Designing a minibinder for a Xanthobacter PemK/MazF toxin

A tryptophan on a strand stands out in this site, which is built mostly from loops. It belongs to the target, a type II toxin-antitoxin system PemK/MazF family toxin from Xanthobacter.

Target sequence, possibly one domain of the protein: MSTNPLMPGRIVHYVLPETNPRAGEIRPAIIVRVNTGLDHPGLGGLCNLKVVTDGPNDDFLPDLWVGSVPFSEQPEPGCWSWPRPVGLERPRS

Starting binder, 67 residues: PDWPRLYNEAFALLTPKQRKIARRALKNEDFSIIDELDRKPVQTENDVYFLIALKSAEMMVRRARRQ

Modelled complex:
Amino acid sequence: MSTNPLMPGRIVHYVLPETNPRAGEIRPAIIVRVNTGLDHPGLGGLCNLKVVTDGPNDDFLPDLWVGSVPFSEQPEPGCWSWPRPVGLERPRS
Amino acid sequence: PDWPRLYNEAFALLTPKQRKIARRALKNEDFSIIDELDRKPVQTENDVYFLIALKSAEMMVRRARRQ
Repeated sequence: MSTNPLMPGRIVHYVLPETNPRAGEIRPAIIVRVNTGLDHPGLGGLCNLKVVTDGPNDDFLPDLWVGSVPFSEQPEPGCWSWPRPVGLERPRS
Repeated sequence: PDWPRLYNEAFALLTPKQRKIARRALKNEDFSIIDELDRKPVQTENDVYFLIALKSAEMMVRRARRQ
């Protein structure tokens, strides 16, 4: 059972698109709008995002706005995904 | 995602004018209209379906070009 409702304000992962020199890198982003209709809510997971940039790795831009970003369960360039944890340390072997 | 299915579902909700535009975008593999639509304030539910169709078509083309 998913506990992540699709709504504005959610922090998600955005994968930089193939048009970006750092394509494939993941940036945190905030859903600023869920593009949905009353009869077909959440179709395609299309969202507008405010992307949190990474200083020198994003030309020192303060943020990026990206419209009409589709959802993908697997990280895919140009799509957003629910955040996945990064393993900090492995158990003793 | 199943981009062709998403395209077909959204396409069925489009106006005849929007359908013509979506077919042309696919034929020409030109989706620059998405940027124009994204710059507009306030979108109707129908505009959302149009964006879904166009974006799904774009992803279909991008997936087809990946080897």

The interfaces are generated by a model, and every effect on binding is predicted from them rather than measured. Each round mutates the parent, meaning the best binder so far.

1. What does L6->M do in helix 1? Prediction: It is computed to be favorable and is carried forward. Leucine rests against target L43 and G44, while the more flexible methionine only grazes these and G42. Binder R62 gains a hydrogen bond to the target's P77 backbone, so the benefit may be indirect.

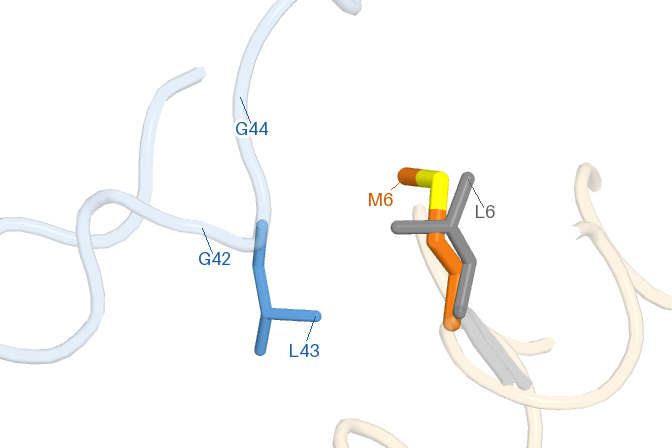
L6->M near target G42, L43 and G44, with the old side chain gray, the new one orange and the target blue. Each close-up shows one of several predicted models, with close polar atoms joined by dashes; the text counts only contacts that most of the models share.

2. What happens with Y49->M, K55->H and M59->L in helix 4? Prediction: Binding is expected to diminish greatly, and the parent stays. In the parent, Y49 meets target G37 and H40, K55 meets target L46, S68 and P70, and M59 meets target P70 and C79. The variant cannot be placed reliably, so contacts cannot identify the cause.

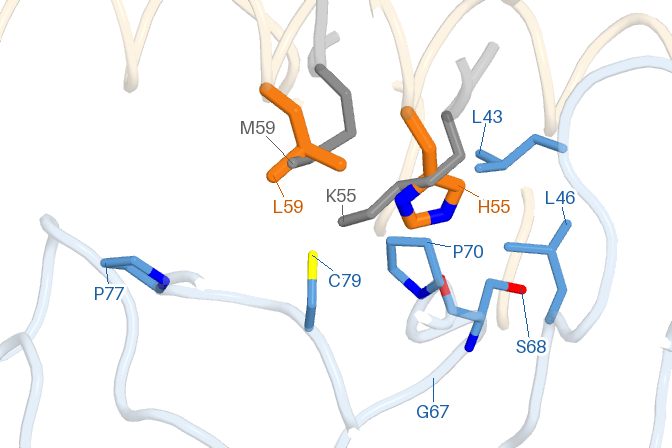
K55->H and M59->L near target L46, S68, P70 and C79.

3. How do E9->D in helix 1 and L51->A and K55->H in helix 4 fare? Prediction: They come out far behind. The parent's E9 lies against target L43, and its L51 brushes target L46 and S68. Again the variant has no dependable placement. K55->H is shared with round 2, which makes it a suspect, but neither round isolates it.

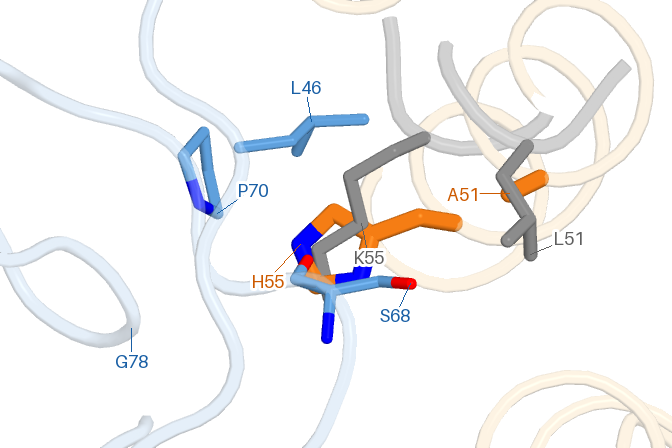
K55->H and L51->A near target L46, S68 and P70.

4. What about E9->F alone? Prediction: It is computed to be strongly unfavorable. The side chain moves from target L43 to P41 and G42. Despite gains elsewhere, binder L13 loses target H40 and binder V48 loses target N35, suggesting that the bulky ring disturbs the fit along this loop.

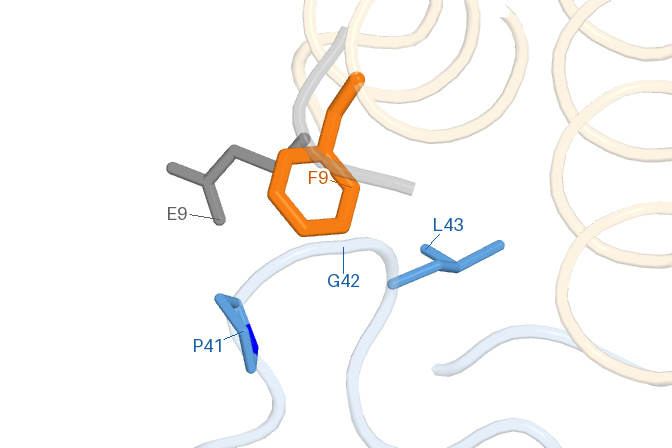
E9->F near target P41, G42 and L43.

5. What follows from E45->D, I52->L and R63->N in helix 4? Prediction: The trio falls far behind the parent. E45's hydrogen bond to the target's L38 backbone disappears, as does R63's salt bridge to target E76. Binder L52 keeps target L43 and adds L46. The shorter polar side chains probably cannot reach their partners, though the effects cannot be separated.

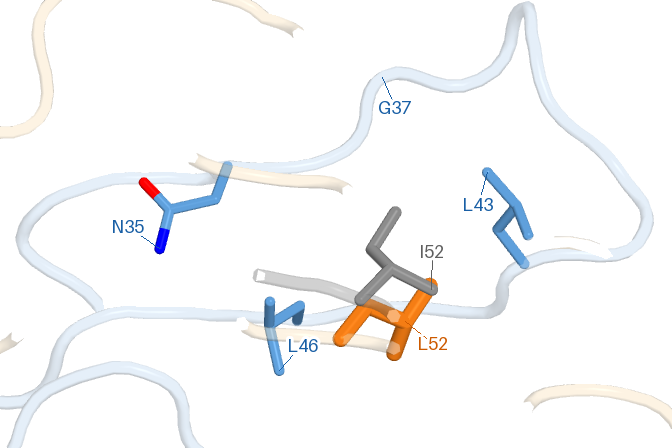
I52->L near target L43 and L46.

6. How does I52->K compare? Prediction: It is expected to diminish binding. Lysine keeps isoleucine's contact with target L43, hydrogen-bonds to its backbone and reaches target L46. However, binder Y49, M59 and R62 lose their respective contacts with target G37, P70 and P77. A charge may also be poorly suited to a place between leucines.

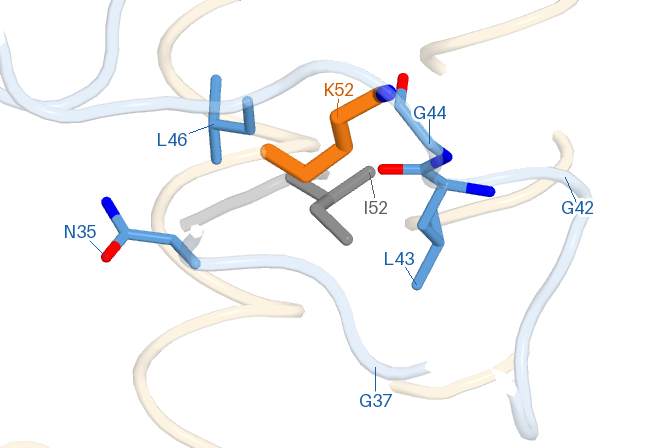
I52->K near target G37, L43 and L46.

7. What if Y49->F removes a hydroxyl from helix 4? Prediction: This is expected to boost binding, and it joins M6 in the parent. The ring still meets target G37 and H40 and now also lies against L43. A fully nonpolar ring plausibly settles more easily beside that leucine.

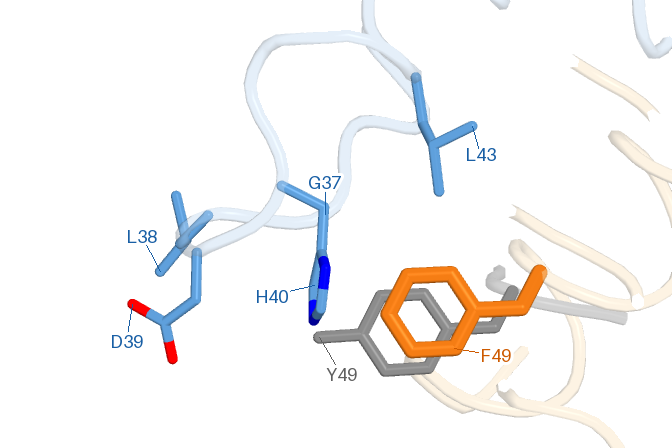
Y49->F near target G37, H40 and L43.

8. What does R66->Y do at the end of helix 4? Prediction: The variant comes out behind. Arginine forms salt bridges with target E18 and E76, whereas tyrosine finds no lasting partner. These acidic residues appear to call for a positive charge.

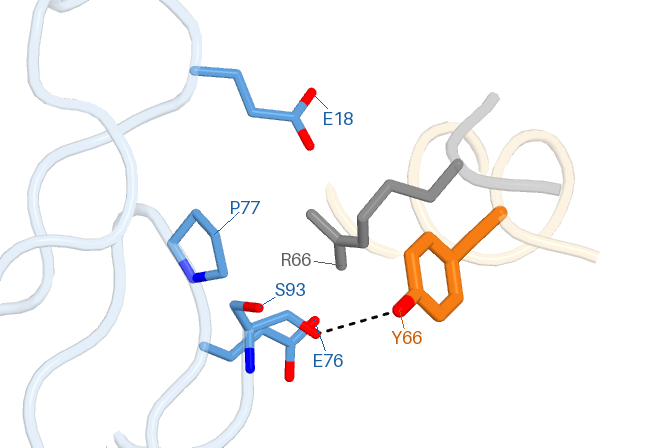
R66->Y near target E18, E76 and P77.

9. How does V48->A in helix 4 fare? Prediction: It is computed to be unfavorable. Alanine retains valine's contact with target N35, and its backbone hydrogen-bonds to target S68. But the binder shifts, and its P1, L13 and D38 leave target S72, H40 and G67, respectively. Valine's bulk may help set the binder's position.

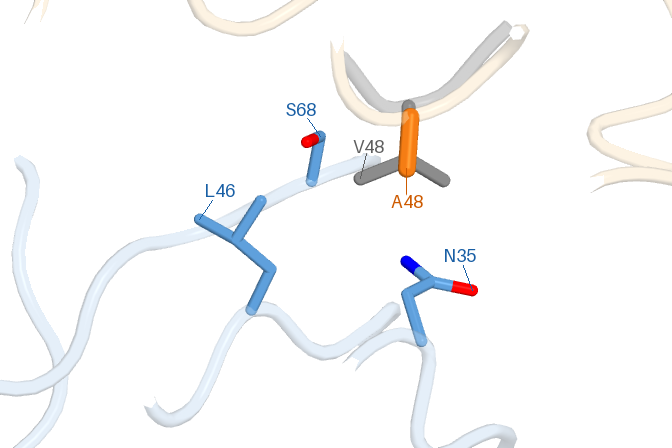
V48->A near target N35, L46 and S68, with the old binder laid onto the new pose.

10. What comes of R62->K in helix 4? Prediction: Modelled binding diminishes sharply. Lysine still touches target E18, but arginine's salt bridge to it is gone, and binder A10 and L13 lose target L43 and H40. Charge alone seems insufficient without arginine's reach and broad hydrogen-bonding tip.

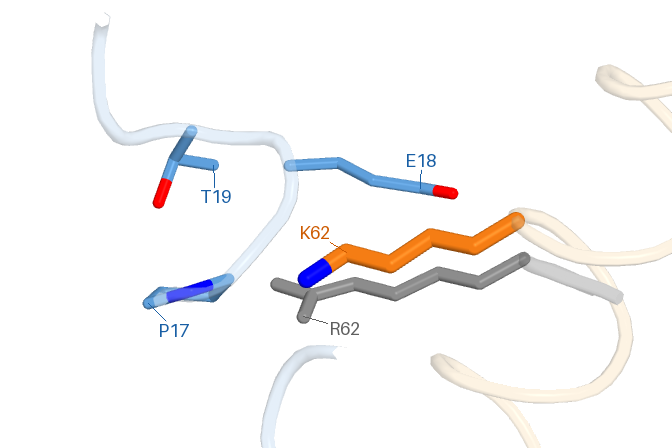
R62->K near target P17, E18 and T19.

11. And the same exchange one turn later, R66->K? Prediction: It lands far behind the parent. Arginine bridges target E18 and E76, while lysine holds only E18. Together with round 8, this suggests that the position needs both a positive charge and a forked group able to span the glutamates.

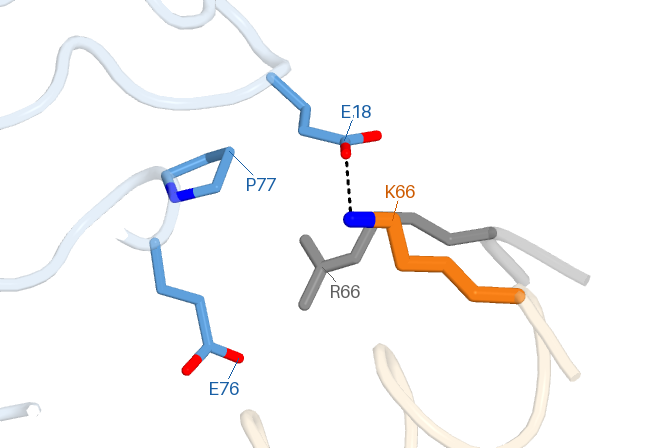
R66->K near target E18, E76 and P77.

12. What happens with N8->R and E9->K in helix 1, plus Q43->P in a loop? Prediction: The set comes out ahead, and all three enter the parent. Position 8 has no stable target contact before or after. Position 9 skims target G42 and L43, now also P41, and position 43 still grazes target N35. Farther away, binder R66 gains packing and a hydrogen bond to the backbone of target P77. Altered charge or a stiffer loop might help, but the local contacts do not explain the gain.

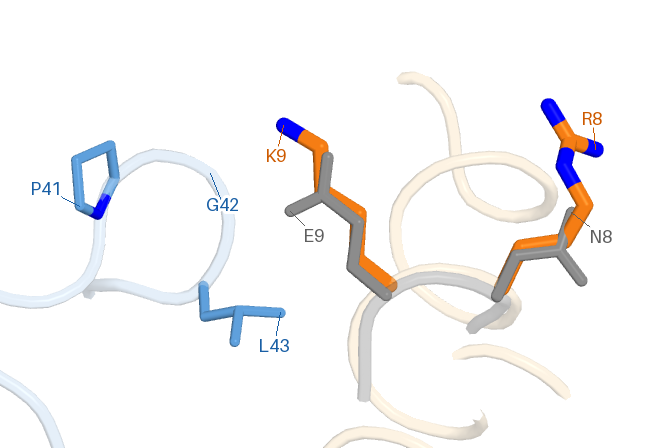
E9->K and N8->R with target P41, G42 and L43.

13. How do K9->E, P43->S and F49->Y fare together? Prediction: They are computed to be highly unfavorable. Positions 9 and 43 lose their faint contacts, and the ring at 49 keeps target H40 but gives up L43. That mirrors round 7, although the hydroxyl cannot take sole blame here.

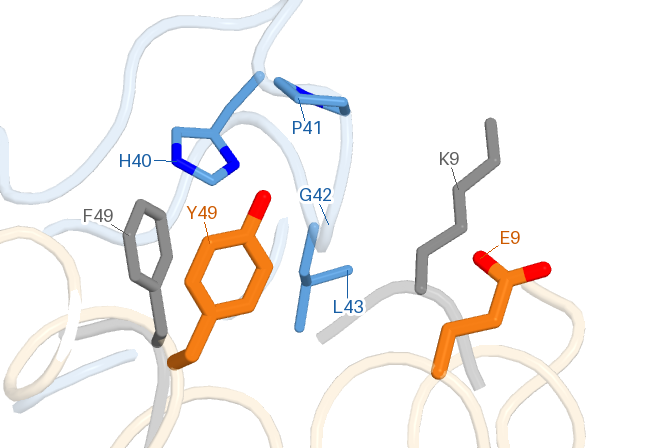
F49->Y and K9->E near target H40, P41, G42 and L43.

14. What is the effect of M59->F in helix 4? Prediction: It is expected to diminish binding greatly. Methionine lies against target E76 and C79, and phenylalanine against P70, G78 and C79. Binder W3 loses its hydrogen bond to target E76, and binder K55 loses target P70. The rigid ring may crowd its neighbors where a flexible chain fits.

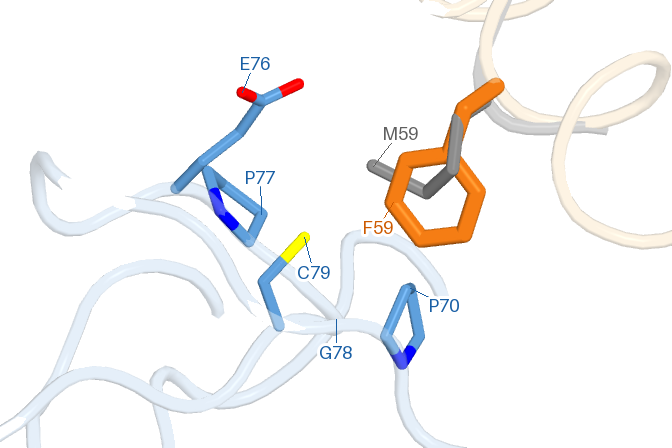
M59->F near target P70, E76, G78 and C79.

15. What does K9->P do? Prediction: It comes out far behind. Lysine only brushes target P41, G42 and L43, yet the variant has no reliable bound arrangement. Proline lacks the backbone hydrogen-bond donor that a helix uses, so distortion of helix 1 is a likely cause.

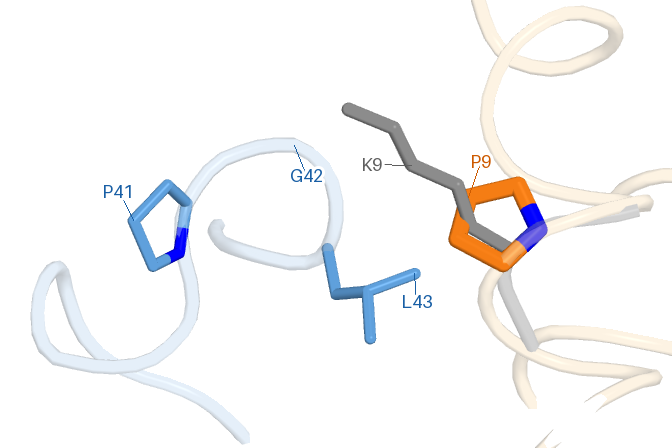
K9->P near target P41, G42 and L43, with the variant laid onto the earlier design's pose.

16. What about P1->V at the N-terminus, with F49->R and R63->K? Prediction: The combination is computed to be very unfavorable. Valine keeps proline's contact with target S72, and its backbone hydrogen-bonds to target E76. However, position 49 loses target H40 and L43, and position 63 loses its salt bridge to target E76. Either loss could matter.

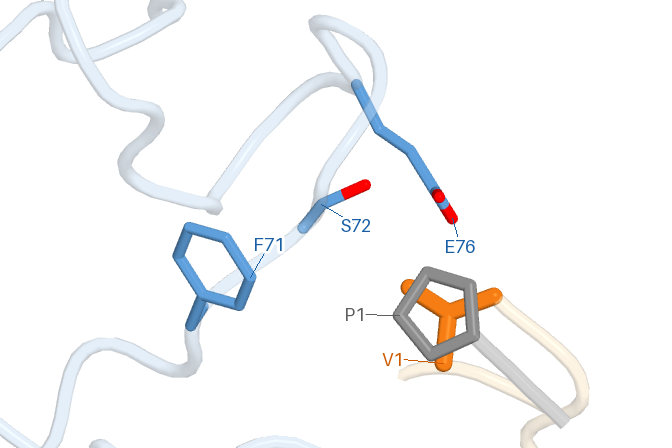
P1->V near target F71, S72 and E76.

17. How does P41->S in a binder loop compare? Prediction: It trails the parent. Both side chains only graze target R33, while distant binder R66 loses its hydrogen bond to the target's P77 backbone. Nearby contacts offer no explanation, though proline may steady the loop.

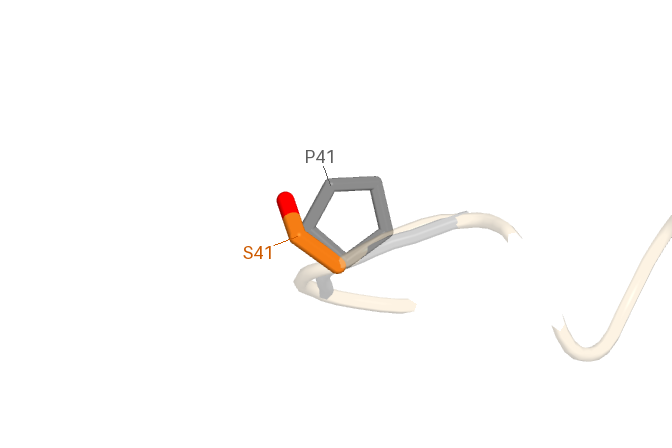
P41->S, with no target residue close enough to be drawn.

The best design is the one from round 12, carrying L6->M, N8->R, E9->K, Q43->P and Y49->F. It comes out far ahead of the start in the prediction, with a confidently modelled interface.

Final sequence: PDWPRMYRKAFALLTPKQRKIARRALKNEDFSIIDELDRKPVPTENDVFFLIALKSAEMMVRRARRQ

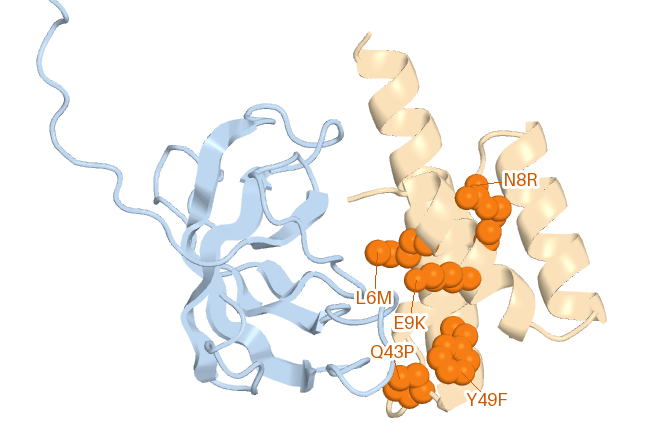
The final complex, with the target pale blue, the binder pale orange and side chains that differ from the start as orange spheres.

What does this target want from a binder? The predictions favor a helix 4 that is nonpolar along the target's H40 to L46 loop and rich in arginine beside target E18 and E76. On the nonpolar stretch, binder V48 meets target N35 and T36, binder F49 meets target H40 and L43, and binder I52 meets target L43 and L46. At the charged end, arginine is clearly preferred to lysine at 62 and 66, while the evidence for R63 comes only from combined mutations.

Between these regions, binder K55 lies against target P70, and the flexible M59 fits beside target E76 and C79. Binder W3 engages target P70, E76 and C79, and binder D38 rests on target W65 and G67 and hydrogen-bonds to S68, though neither position is tested by mutation.

The predictions also favor keeping M6, P41 and the combination of R8, K9 and P43 in the binder. They argue against phenylalanine or proline at 9, alanine at 48, a ring hydroxyl at 49, lysine at 52, phenylalanine at 59 and tyrosine at 66.